Q: What surface does the binder cover on this target, a (2Fe-2S)-binding protein from Solitalea?

The target sequence is: MAEKWIRIDSIEWIKTDVAQNYSIGISIINGRKVCIVKTGEELHAVQNSCPHAGGNLSHGWMEENMLICPIHRHKYNLLTGRGAEQQGDCLKTYELKQTDEGVFIKFTRSFLNPFNWFK

The starting minibinder is: GLEELSDIIQDAMIYLQDNGMLEPDSRQMRQMKRARKRALAKYAATGLSEEEIAAEFIRIAKEILAQ

Co-folded model of the target and the binder:
């Protein structure tokens, strides 16, 4: 698949938990809503819409390495995207690259093709 | 393969959700999830191509959205 690196121009930080050392924010990149989670010095990017019921993951919280949707409290491993054992679903994760010029996110060709279908 | 098809369908659903075309926790959301599950099962059970199954899913998705 063709792959494309795009610079993240801004992140709107929604929640910072000092005790658990994480922040959750959102970025909109070419019409895509991306949930950004900072844990320590690491950044992680995942789809913002919960795959269970479409809830806003940037309004959720973290428990250890699990991102939790605020609607039905479905949990997703931030590193792998895998839902908790009995959920049977998976969260799309995006690769990030931190550089001196900024933070970049990688999108794949499949992401570009389906969106033309709903015009 | 099955993983590629799953990614295509997931990206389509993300697009609909991000653009407010598919309401959270709605009947249409549940119908879309069932349609996704059926599409993946059909691919695994038949010799139809990824393109054929994806096109069928998109057609069904449009019908769901038109309700």
């Amino acid at each position: 698949m063709a792959e494309k690196w795009i610079r993240i121009d801004s992140i709107e930080w929604i929640k910072t938990d000092v005790a658990q050392n994480y922040s959750i924010g959102i970025s909109i990149i070419n019409g895509r809503k991306v949930c950004i989670v900072k844990t320590g010095e690491e950044l992680h990017a995942v789809q913002n819409s919960c795959p269970h019921a479409g809830g806003n993951l940037s309004h959720g919280w973290m428990e250890e390495n699990m991102l939790i949707c605020p609607i039905h409290r479905h949990k997703y491993n931030l590193l792998t995207g895998r839902g908790a054992e009995q959920q049977g679903d998976c969260l799309k994760t995006y690769e990030l690259k931190q550089t001196d010029e900024g933070v970049f996110i990688k999108f794949t060709r499949s992401f570009l093709n389906p969106f033309n279908w709903f015009k | 393969g099955l993983e590629e098809l799953s990614d295509i369908i997931q990206d389509a659903m993300i697009y609909l959700q991000d653009n407010g075309m598919l309401e959270p926790d709605s009947r249409q959301m549940r119908q879309m999830k069932r349609a996704r599950k059926r599409a993946l099962a059909k691919y695994a059970a038949t010799g139809l191509s990824e393109e054929e199954i994806a096109a069928e899913f998109i057609r069904i998705a449009k019908e769901i959205l038109a309700q």

A: It covers some strand residues, the neighboring loops and an aromatic-rich tail. Every structure and binding effect here is a computer prediction, not a measurement.

Q: What does the binder swap D25S do?

A: Loop residue Asp25 rests against the target's Ala53 and His72, with a backbone hydrogen bond to Ala53. The swap scores below the starting design. Serine only grazes the target's His52, the binder shifts, and its Gln10 loses its hydrogen bonds. Aspartate may help hold the loop in place.

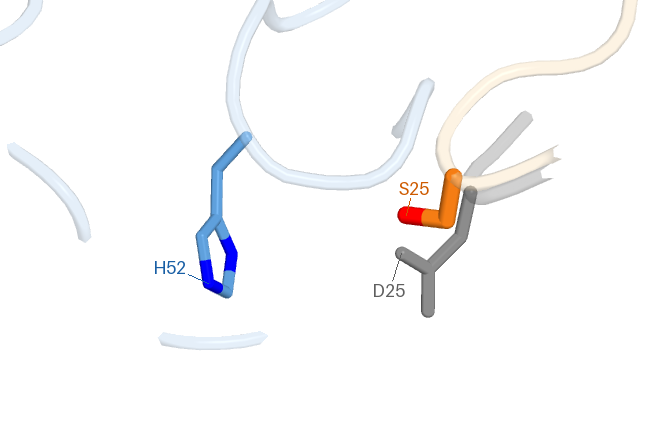
D25S near the target's His52, with the old binder overlaid on the new pose, the old side chain gray, the new orange and target residues blue. In every panel, a dashed line is a polar contact in that particular model; some don't hold up in repeat predictions, and the text doesn't count them.

Q: And A54L, in the third helix?

A: The binder's Ala54 has no steady contact. Leucine scores above the starting design, making this the running best. It reaches the target's Trp117, probably shielding that ring from water.

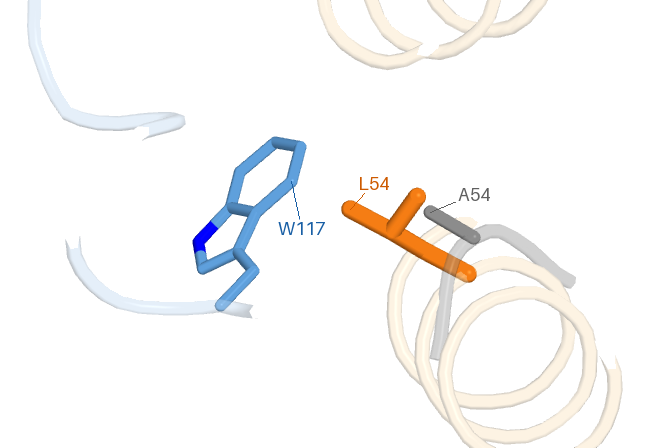
A54L beside the target's Trp117.

Q: How does I14V fare?

A: In the first helix, Ile14 lies against the target's Arg32, Gln47 and Lys92. Valine scores far below the running best, with no reliable pose predicted. Losing one methyl group may loosen the fit.

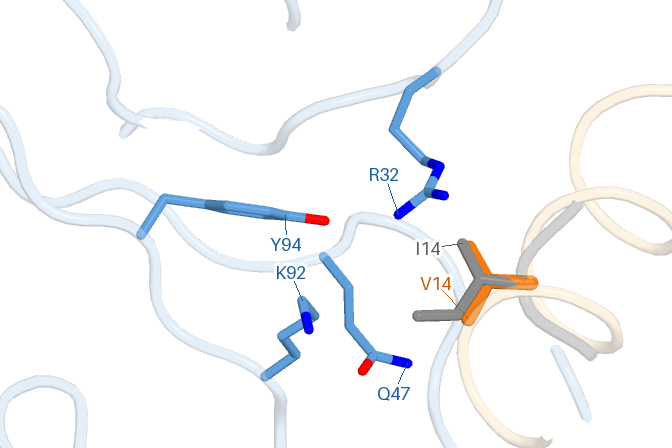
I14V among the target's Arg32, Gln47, Lys92 and Tyr94.

Q: What about D25V with K33R?

A: Asp25 bonds to the backbone of the target's Ala53, and second-helix Lys33 to that of its His52. Together the swaps score far below the running best. Both bonds vanish, the new side chains only brush that loop, and the binder shifts. Neither swap can be blamed alone.

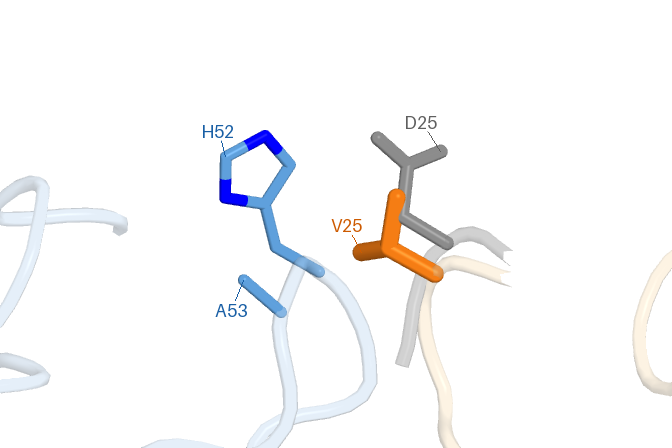
D25V near the target's His52 and Ala53, with the old binder overlaid on the new pose.

Q: The next step pairs Q17H and M29H. What happens?

A: First-helix Gln17 touches the target's Ser49, and second-helix Met29 its Ala53. The pair scores above the running best, and both are kept. His17 extends to the target's Gly54, while His29 lies against its His52 and hydrogen bonds to that residue's backbone. Histidine's flat, polar ring plausibly suits exposed backbone, though the credit cannot be divided.

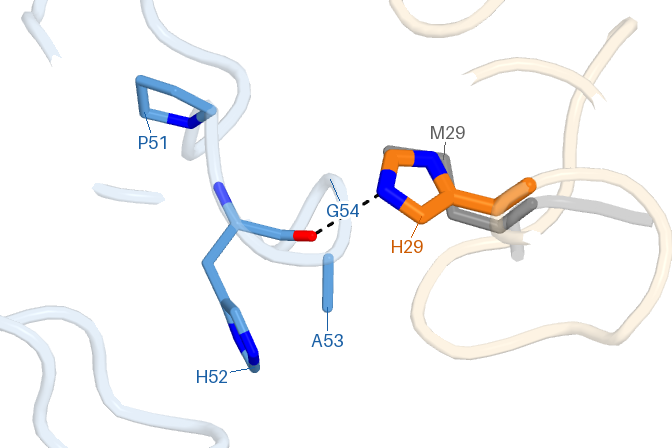
M29H along the target's Pro51, His52, Ala53 and Gly54.

Q: What comes of D25Y?

A: Asp25 now touches the target's Ala53, Ile71 and His72, with its backbone bond intact. This step scores below the running best. Tyrosine keeps all those contacts, so they don't explain the drop.

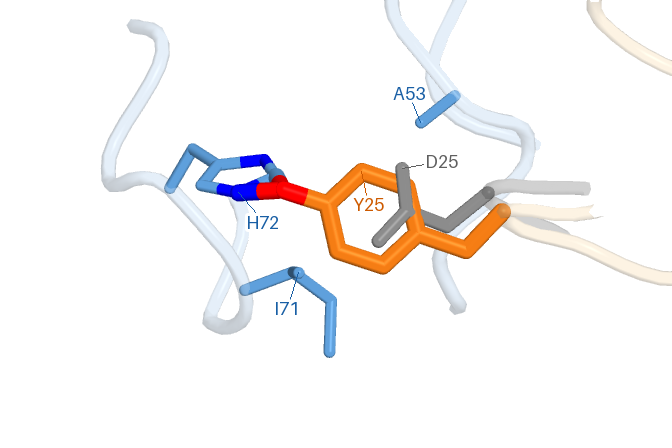
D25Y beside the target's Ala53, Ile71 and His72.

Q: And D7V together with D25I?

A: First-helix Asp7 forms salt bridges with the target's Lys92 and Arg109, and Asp25 sits as before. The combination scores below the running best. Val7 finds no steady partner. Ile25 keeps the backbone bond but nestles only against the target's Ile71. Lost charge pairing, a poorer loop fit, or both could be responsible.

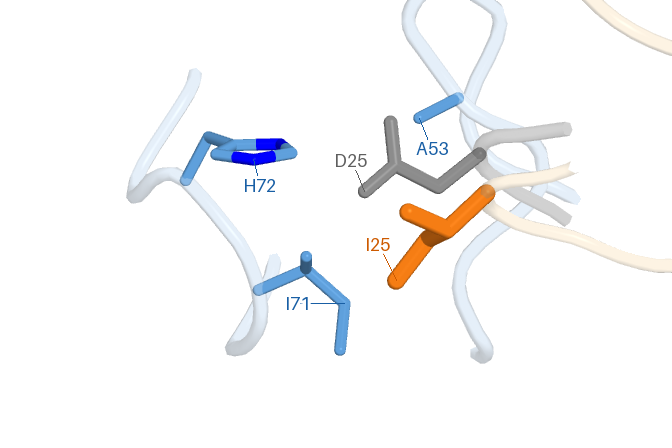
D25I beside the target's Ala53, Ile71 and His72.

Q: Where does D18Y land?

A: Asp18, in the first helix, leans on the target's Lys33 and hydrogen bonds to its backbone. Far below the running best is where tyrosine scores, and no dependable pose emerges. The large ring probably cannot reproduce that close polar contact.

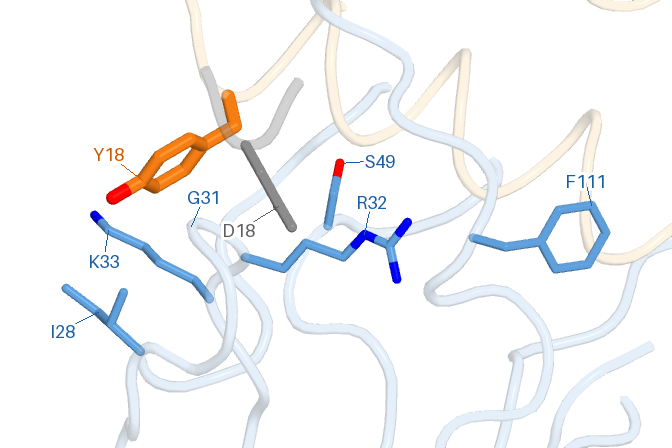
D18Y near the target's Arg32, Lys33, Ser49 and Phe111.

Q: What does I14V do in the current design?

A: Here Ile14 contacts the target's Gln47 and Phe111. Again valine scores far below the running best. It touches the target's Ser49 instead, and the binder loses the Asp7 bridge to Lys92 and the Gln10 bond to Gln47. The helix may seat differently around a shorter side chain.

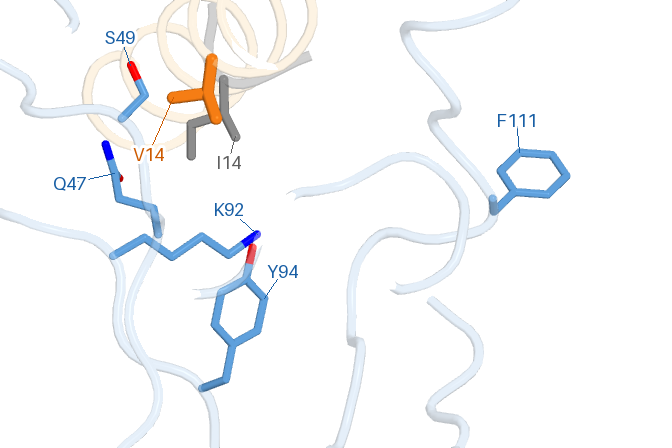
I14V among the target's Gln47, Ser49, Lys92 and Phe111.

Q: What about D11K?

A: First-helix Asp11 pairs with the target's Lys92 and Arg109. Reversing its charge scores far below the running best and leaves the pose uncertain. Lysine forfeits the attraction and is presumably repelled as well.

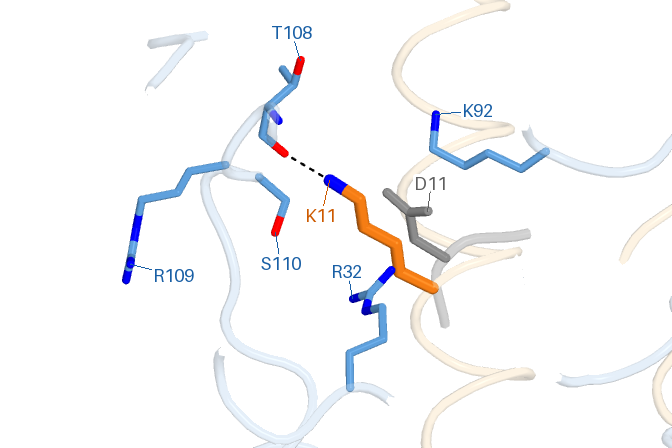
D11K near the target's Lys92, Arg109 and Ser110.

Q: How does I58A turn out?

A: Ile58, in the third helix, rests on the target's Trp117. Alanine scores above the running best and is carried forward. It only skims the target's Pro114 and Phe115, so added contact is an unlikely explanation. With the binder's Leu54 already reaching Trp117, less bulk may let the tail settle.

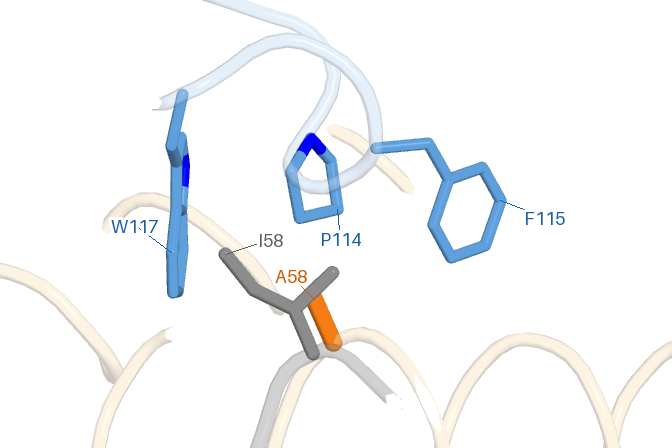
I58A near the target's Pro114, Phe115 and Trp117.

Q: And Q10D?

A: From the first helix, Gln10 hydrogen bonds to the target's Gln47 and the backbone of Cys90. The result scores below the running best. Asp10 makes no lasting contact, probably because it is shorter and lacks an amide to donate hydrogen bonds.

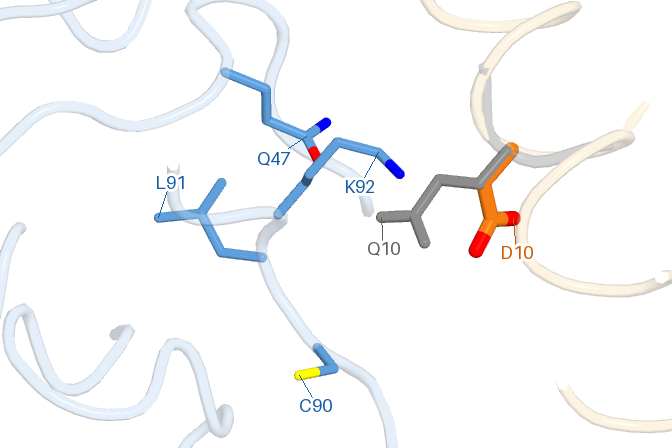
Q10D near the target's Gln47, Cys90 and Lys92.

Q: What happens with I14F?

A: Ile14 is tucked against the target's Gln47, Lys92 and Phe111. Phenylalanine scores far below the running best. The ring meets the target's Gln47 and Ser49, the pose moves, and the binder's Gln10 loses its hydrogen bonds. Given the valine results, this site seems to require a particular shape.

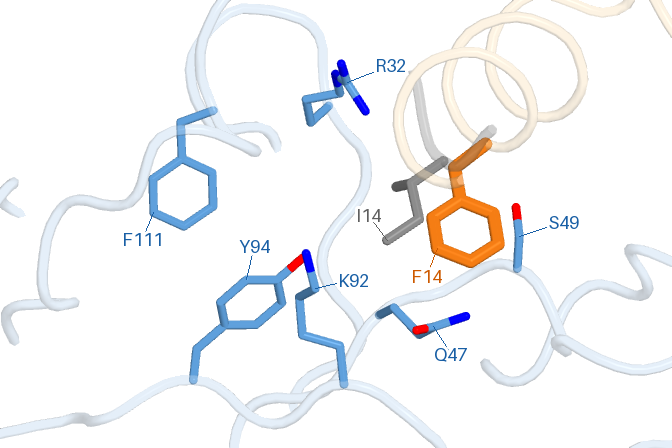
I14F among the target's Gln47, Ser49, Lys92 and Phe111.

Q: How about I14L with F57H?

A: Ile14 has those same partners, while third-helix Phe57 hardly reaches the target's Trp117. This variant scores far below the running best. His57 settles against Trp117, but Leu14 retains only Gln47, and the binder's Asp7 loses its salt bridges. Leucine's different branching is a plausible cause, though this step doesn't isolate it.

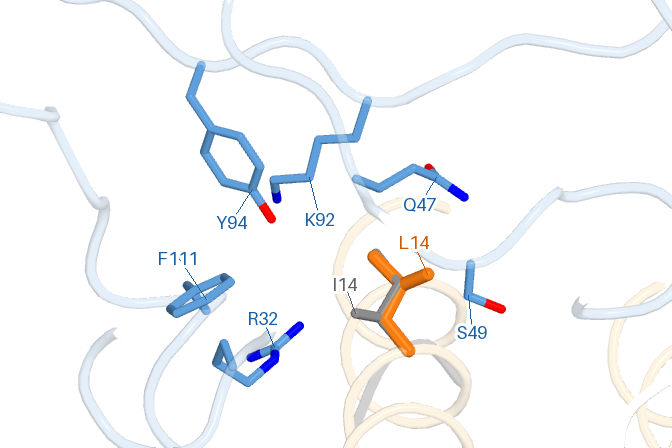
I14L among the target's Gln47, Lys92 and Phe111.

Q: What does D11S give?

A: Asp11 starts out bridged to the target's Lys92 and Arg109. With serine, the design scores far below the running best. Ser11 just brushes the target's Lys92 and Pro114, and the binder's Asp7 lets go of Arg109. Since a neutral residue suffers as well as lysine, the negative charge itself probably matters.

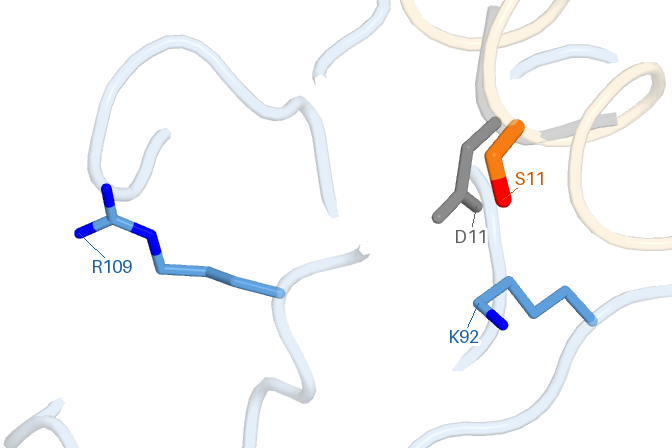
D11S facing the target's Lys92 and Arg109.

Q: And Y15W?

A: First-helix Tyr15 lies along the target's tail from Phe111 to Pro114. Tryptophan scores below the running best. It trades the target's Leu112 for Phe115, so the larger ring may fit less neatly, though the contacts leave the reason open.

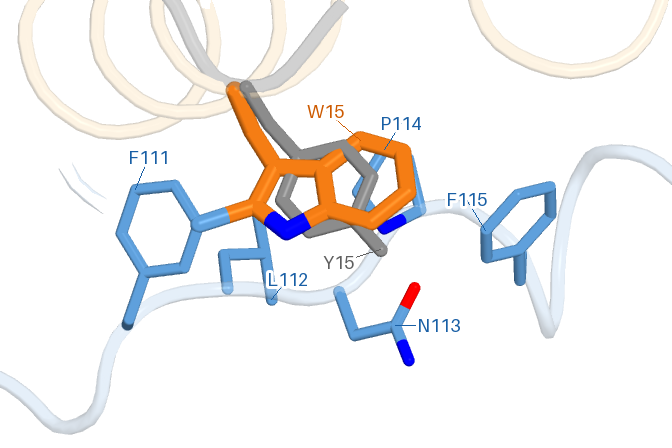
Y15W along the target's Phe111 to Phe115.

Q: Which design comes out best overall?

A: The one carrying A54L, Q17H, M29H and I58A, which scores far above the start and has a confidently predicted interface.

Its sequence is: GLEELSDIIQDAMIYLHDNGMLEPDSRQHRQMKRARKRALAKYAATGLSEEEILAEFARIAKEILAQ

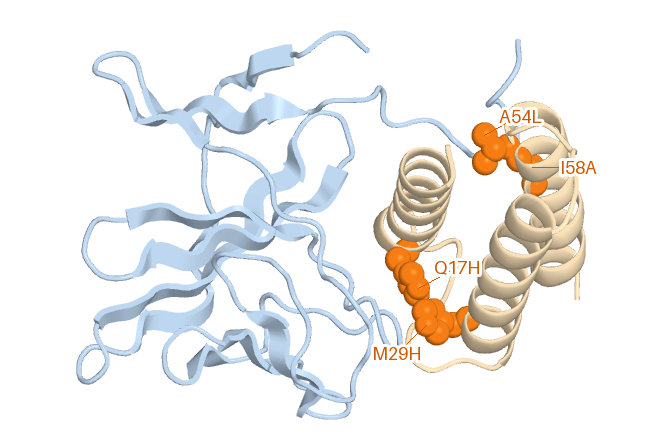
The final complex, with the target pale blue, the binder pale orange and the changed side chains as orange spheres.

Q: What does this target want from a binder?

A: The predictions favor a first helix that matches both charge and shape. Asp11, supported by Asp7, meets the target's Lys92 and Arg109. Gln10 reaches the target's Gln47 and Cys90, Asp18 bonds to the backbone of its Lys33, and Ile14 provides a nonpolar fit that no tested replacement matches.

Against the target's loop from Ser49 to Gly54, they favor polar binder residues: Asp25, Lys33, and His17 with His29 as a pair. Against its aromatic tail, they favor Tyr15 and Leu54, with a small Ala58 alongside.

They argue against removing or reversing the charge at binder position 11, shortening Gln10, reshaping Ile14, replacing Asp25, or putting larger rings at positions 15 and 18.